# A helical minibinder against an ArsR-family repressor

The binder covers a largely nonpolar, helical surface on a predicted ArsR-family transcription repressor from Mesomycoplasma. Leucines and isoleucines from near both ends of the target sequence form this patch, with polar and charged residues around it.

Target sequence, possibly a single domain of the protein: MANQKNILKILKILSSKIKLDLIAHLFYCSCNECNVNDLTKIFKISQPNISNNLIWLRRNKVIKYKILKKERFYYLDEKFKEKYGNLISLLIKENQKYFEKLLCTCKNV

Starting binder: NSLKFSAKTEKEFRPLLARLIRLVRRFRGYFDDDDDDDDDGISKLPEDDKRELFEALEELLDALERAENQ

Computed backbone of the complex, before any changes:
């Protein structure tokens, strides 16, 4: 099945409010409005704290970024989404009222 | 990019998710938000507790994979 390192990665995500909030926000994101400044405003968390979590998520291949106008815009890694998207979707639905305000609300759908 | 299940399928997975979340909450003290390498607090759990946590997640993931392949 999944190897132990992948299971540990998922368990660390599930135990971290910040990592879950970031993943839930990015899960439905289809726009270029998920840079560090936007995330800091959304979650009301210090920029170093957000950045440290983004670094961890990128190192573990949970997220990627693209560069537009010298800014990094983050999105979920496609392989991560393929493997674990159903789990994330289930978590969001079970806590829909909490995550509803954290979901990406892009104007350019 | 929408990975949705029907309401009936979600009803099937709710007990598994509830079990996993309960276990994660019980062992929360071992999941420091600030650790950044492979040697984390989860490795310090007793082997029975660690196995139970791994099995709960594996069971949920397997059920989701089977439903997706139907």
């Amino acid at each position: 099945m999944a190897n132990q390192k992948n299971i540990l990665k998922i368990l660390k995500i599930l135990s971290s409010k910040i990592k879950l909030d970031l993943i839930a926000h990015l899960f439905y994101c289809s726009c270029n409005e998920c840079n560090v400044n936007d995330l800091t405003k959304i979650f009301k968390i210090s920029q170093p704290n957000i950045s440290n979590n983004l670094i961890w998520l990128r190192r573990n291949k949970v997220i990627k970024y693209k560069i537009l106008k010298k800014e990094r815009f983050y999105y979920l890694d496609e392989k991560f989404k393929e493997k674990y998207g159903n789990l994330i979707s289930l978590l969001i639905k079970e806590n829909q009222k909490y995550f509803e305000k954290l979901l990406c609300t892009c104007k350019n759908v | 990019n929408s990975l949705k299940f029907s309401a009936k399928t979600e009803k099937e997975f709710r007990p598994l998710l509830a079990r996993l979340i309960r276990l994660v909450r019980r062992f929360r003290g071992y999941f420091d938000d600030d650790d950044d390498d492979d040697d984390d607090g989860i490795s310090k759990l007793p082997e029975d507790d660690k196995r139970e946590l791994f099995e709960a997640l594996e069971e949920l993931l397997d059920a989701l994979e089977r439903a997706e392949n139907q």

The binder has two helices, joined by an aspartate-rich loop and preceded by an N-terminal loop. All structures here are computed, and the effect of each mutation is inferred from those models, not measured. Each trial modifies the running best, which changes only when mutations are said to be carried forward.

## The connecting loop and the helix faces

If I have to sum up the prediction for I42Q in a phrase, it is far worse. In the starting design, Ile42 of the connecting loop rests against target Leu8. The variant cannot be placed reliably on the target, so its contacts are unknown. Polar glutamine is plausibly a poor cover for that leucine.

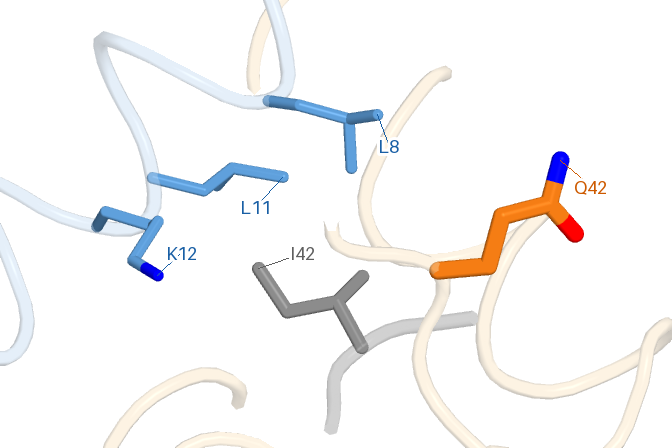
I42Q laid onto the earlier design's pose near target Leu8, Leu11 and Lys12, with the old side chain gray, the new one orange and target residues blue. In every panel, a dashed line is a polar contact in that particular model; the description keeps to bonds found in a majority of the models.

With R14F/I21L/D35P/L61F, the predicted association with the target deteriorates. Beforehand, binder Arg14 forms a salt bridge with target Glu94, Ile21 meets target Leu91, Leu61 meets target Tyr84 and Leu87, and Asp35 has no stable partner. The variant's position is uncertain. Phenylalanine cannot keep the salt bridge, but no single mutation can be blamed.

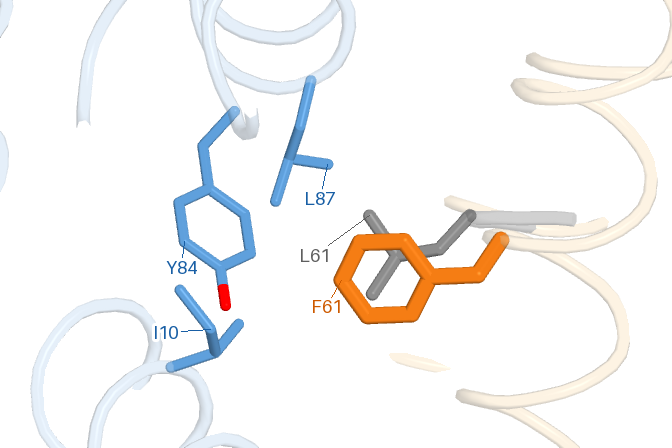
L61F with target Ile10, Tyr84 and Leu87.

## The binder's N-terminal loop

The next trial looks at S2L, and the predicted call is that it enhances binding. Binder Ser2 has no lasting contact, whereas Leu2 lies against target Phe27. A larger, nonpolar side chain probably lets the loop bury some extra surface. S2L is carried forward.

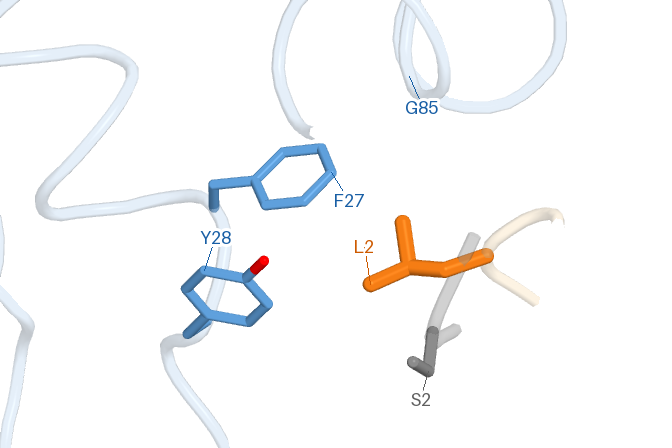
S2L with target Phe27, Tyr28 and Gly85.

For the L3N variant, modelled binding is on par with that of the running best. Binder Leu3 touches target Asn86 and hydrogen-bonds to it through the backbone, while Asn3 holds no consistent contact. Those interactions appear dispensable.

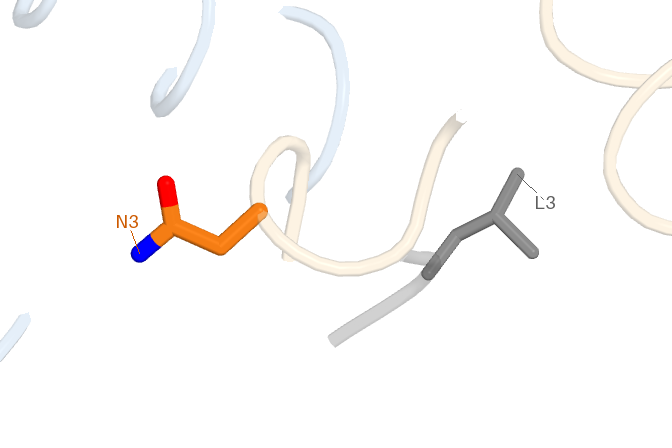
L3N, with the old binder laid onto the new pose and no target residue close enough to draw.

Compared with the running best, L2D produces looser predicted binding. Binder position 2 gives up its contact with target Phe27 and forms a salt bridge with target Lys81. An exposed ion pair competes with water and may be worth less than nonpolar packing, which fits leucine outdoing both serine and aspartate.

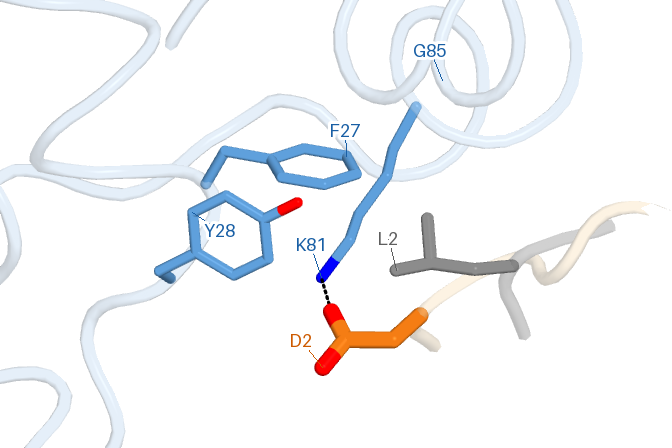
L2D with target Phe27, Tyr28, Lys81 and Gly85.

## Along the binder's helices

The F31L variant is expected to bind the target far better. In helix 1, Phe31 contacts only target Ser15, while Leu31 also reaches target Leu11. Elsewhere, binder Arg28 gains a hydrogen bond to the backbone of Ser15, and binder Asp34 settles against target Trp56. The smaller side chain may let this end of the helix seat more closely. F31L is carried forward.

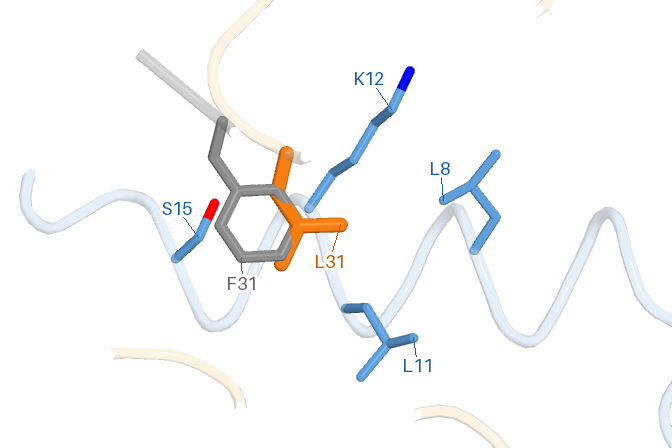
F31L with target Leu8, Leu11, Lys12 and Ser15.

In a word, the prediction for P15A is neutral. Neither proline nor alanine at this helix 1 position keeps a contact with the target. Alanine generally suits a helix better, but no benefit shows here.

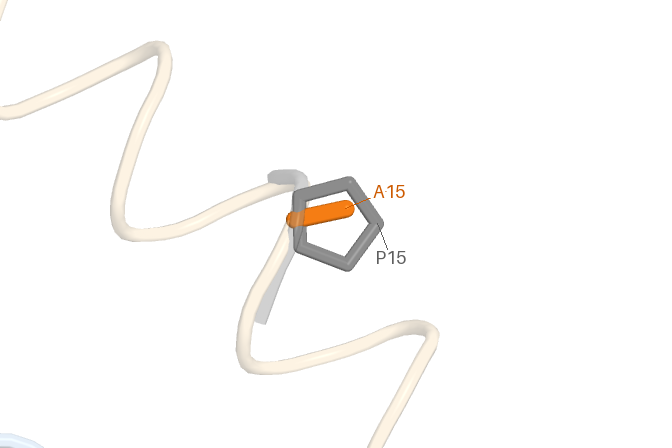
P15A, with no target residue close enough to draw.

With E55G, the modelled association seems to hold. Glu55 in helix 2 has no regular partner on the target, and neither does Gly55, so removing the side chain costs no contact.

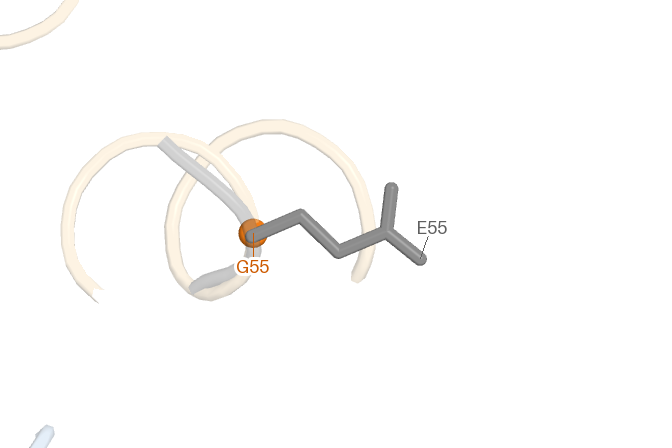
E55G, with no target residue near enough to be shown.

For L57F, the predicted call is essentially no change in binding. Leu57 of helix 2 sits against target Ile7, Ile10 and Leu11. Phe57 keeps these and adds target Tyr84, but binder Leu61 loses target Leu87. The gain and loss may cancel.

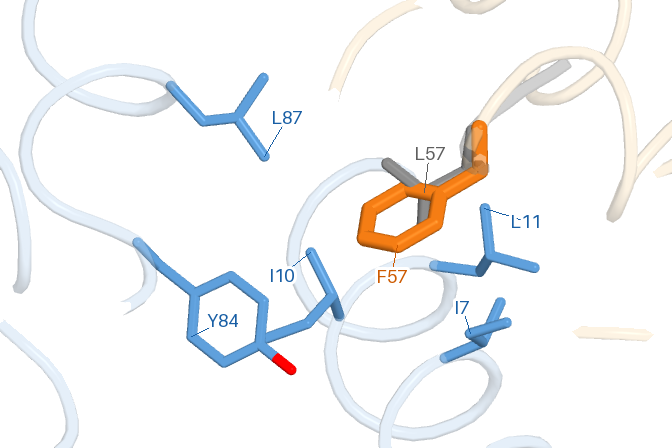
L57F with target Ile7, Ile10, Leu11, Tyr84 and Leu87.

The L57W variant is assessed next, and its computed binding is far weaker than that of the running best. Where binder Leu57 fits against target Ile7, Ile10 and Leu11, tryptophan leaves the model without a dependable arrangement. Since phenylalanine is tolerated, the larger indole probably exceeds the available room.

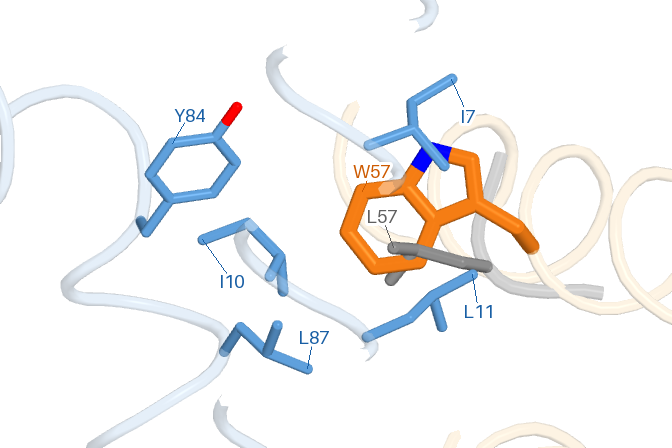
L57W with target Ile7, Ile10, Leu11, Tyr84 and Leu87.

## The loops and neighboring helix contacts

L3I, set against the running best, produces equivalent predicted binding. Binder Leu3 now only grazes target Ser89, while Ile3 contacts target Asn86 and makes a backbone hydrogen bond to it. Binder Leu2 also reaches Asn86, and binder Phe5 gains target Ser89 and Leu90. The contacts do not explain why these additions bring no benefit.

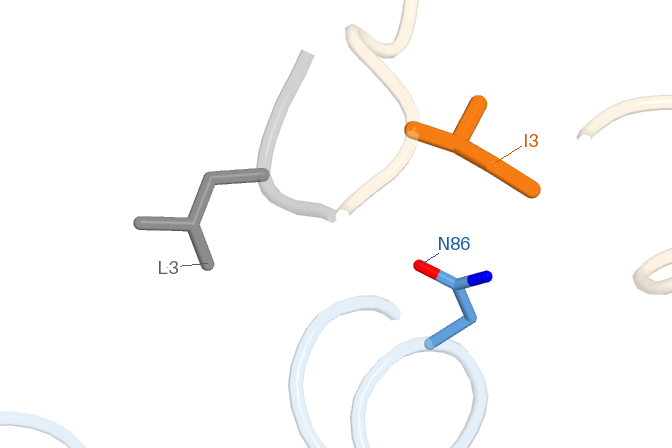
L3I near target Asn86, with the old binder laid onto the new pose.

The L61Q variant probably binds far worse, going by the prediction. Leu61 in helix 2 nestles against target Tyr84 and Leu87, and with glutamine no convincing complex emerges. Burying an amide there would likely cost hydrogen bonds to water that the site cannot replace.

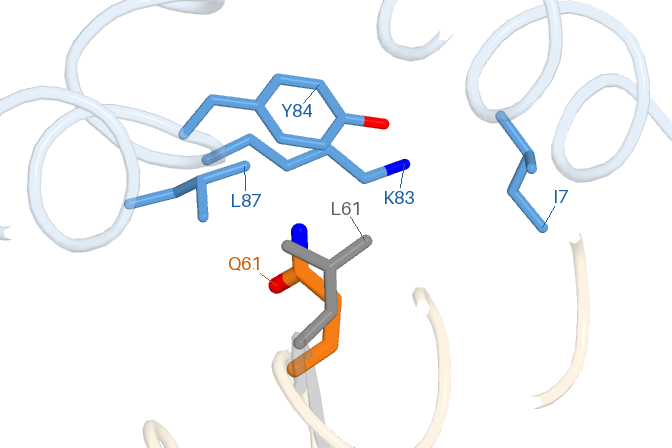
L61Q with target Ile7, Lys83, Tyr84 and Leu87.

Summed up in a word, D34F is predicted to be neutral. Asp34 in the connecting loop leans on target Trp56, whereas Phe34 merely brushes target Lys19, Asn53 and Trp56. The ring apparently finds no snug place to bury itself.

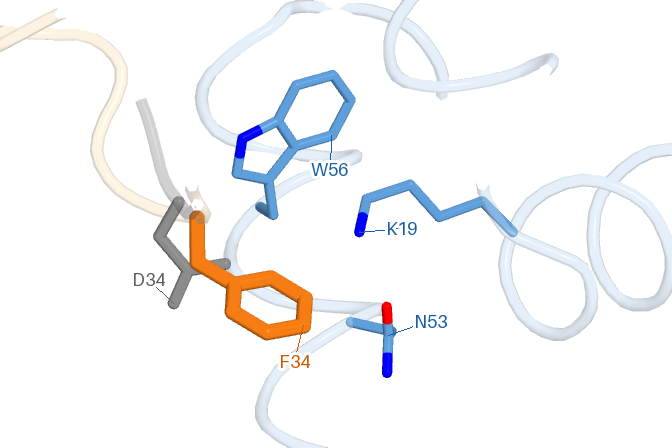
D34F with target Lys19, Asn53 and Trp56.

With F13L/R28Q/D35Q/L53G, the predicted association deteriorates sharply. In helix 1, position 13 loses target Leu90, and Gln28 touches target Ser15 without arginine's hydrogen bond to its backbone. Loop position 35 loses a faint contact with target Lys12, and Gly53 in helix 2 scarcely reaches target Leu11, which leucine covered.

The binder also shifts: its Ile42 gains target Leu11 and Lys12, but its Leu31 leaves Leu11 and its Asp34 leaves target Trp56. Lost nonpolar packing is a plausible cause, though the mutations cannot be separated.

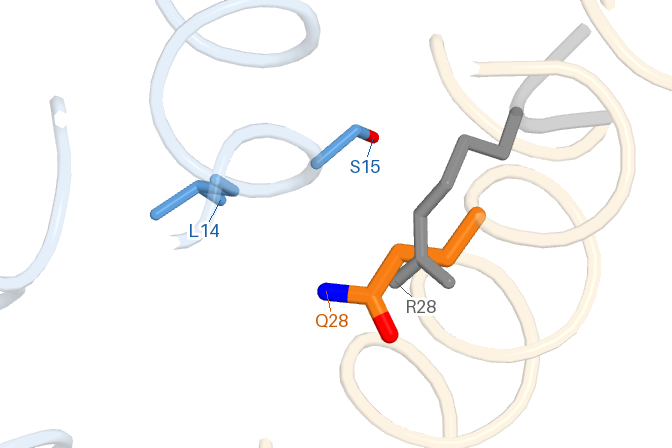
R28Q with target Leu14 and Ser15.

## Around target Leu87, Leu11 and Leu14

The predicted call on N1S/E10L/D39E/L64M is that it enhances binding. In helix 2, Met64 keeps leucine's contacts with target Asn86 and Leu87 and extends to target Leu90. In helix 1, Leu10 gives up glutamate's salt bridge with target Lys93 and only skims Leu90 and Lys93. Binder Ser1 makes a new, slight contact with Asn86, and loop position 39 stays unengaged.

Fuller coverage of Leu90 may help, but no mutation is tested alone. The whole set is carried forward.

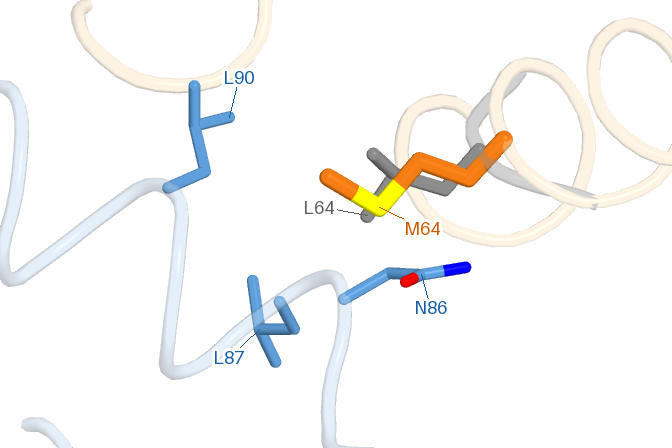
L64M with target Asn86, Leu87 and Leu90.

For L61P, modelled binding is far weaker than that of the running best. Proline replaces the binder leucine that meets target Tyr84 and Leu87, and the complex can no longer be modelled with confidence. It probably both shortens the nonpolar reach and distorts helix 2, since it lacks a backbone NH.

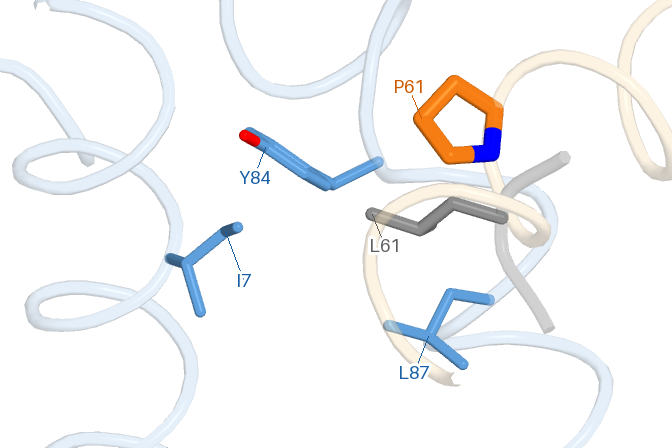
L61P with target Ile7, Tyr84 and Leu87.

Relative to the running best, F54L produces much looser predicted binding. Phe54 in helix 2 spans target Gln4, Ile7, Leu8 and Leu11, and leucine keeps all but Gln4. Binder Leu31 also loses Leu11, and binder Asp34 loses target Trp56. The broad ring may brace the neighboring interface as well as fill its own site.

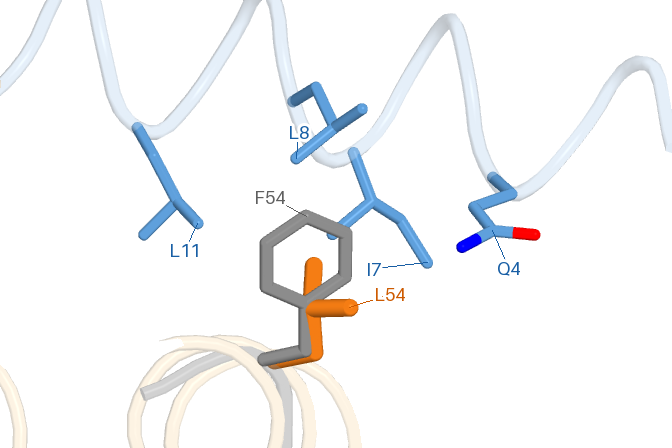
F54L with target Gln4, Ile7, Leu8 and Leu11.

The V24E variant is expected to bind far worse. Val24 in helix 1 lies against target Leu14 and Ser15, and the glutamate variant has no trustworthy placement. The likely problem is a longer, charged side chain pressed against a leucine.

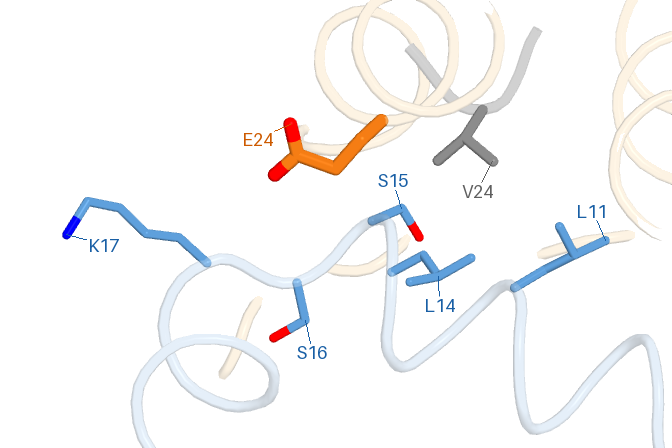
V24E with target Leu11, Leu14, Ser15, Ser16 and Lys17.

## The resulting interface

The best design overall carries N1S/S2L/E10L/F31L/D39E/L64M. It is predicted to bind far better than the start, and its interface is modelled with confidence.

Final binder: SLLKFSAKTLKEFRPLLARLIRLVRRFRGYLDDDDDDDEDGISKLPEDDKRELFEALEELLDAMERAENQ

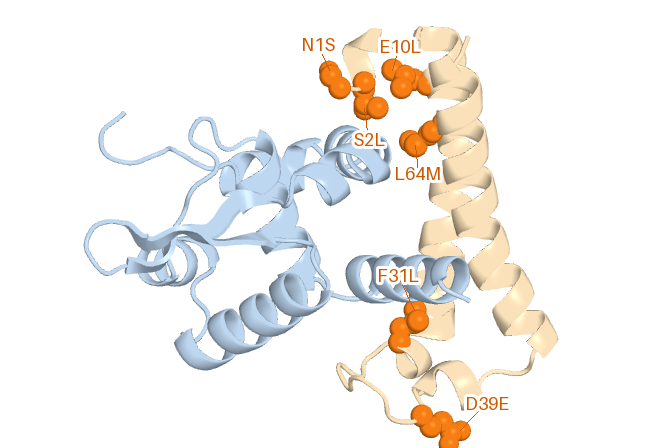
The whole final complex, with the target pale blue, the binder pale orange and side chains that differ from the start as orange spheres.

The predictions favor a continuous, well-fitted nonpolar face. Over target Ile7, Leu8, Ile10 and Leu11, they favor a broad ring at binder position 54, leucine or phenylalanine at 57, and isoleucine at 42. They prefer leucine to phenylalanine at binder position 31, compact Val24 against target Leu14 and Ser15, and Leu61 against target Tyr84 and Leu87. Binder Leu17, Leu20, Ile21, Leu53, Leu60 and Met64 extend this face, though none is tested alone.

At the edge, the models favor leucine at binder position 2, which ends up against target Ser89, Leu90 and Lys93, so its partner is not fixed. The final model also pairs binder Arg14, Asp33 and Asp34 with target Glu94, Lys12 and Lys19, respectively, although Asp34 proves replaceable. Binder positions 3, 15 and 55 likewise tolerate the changes tried.

The predictions disfavor polar or charged replacements at binder positions 2, 24, 42 and 61, proline at 61, tryptophan at 57, and shrinking Phe54 to leucine.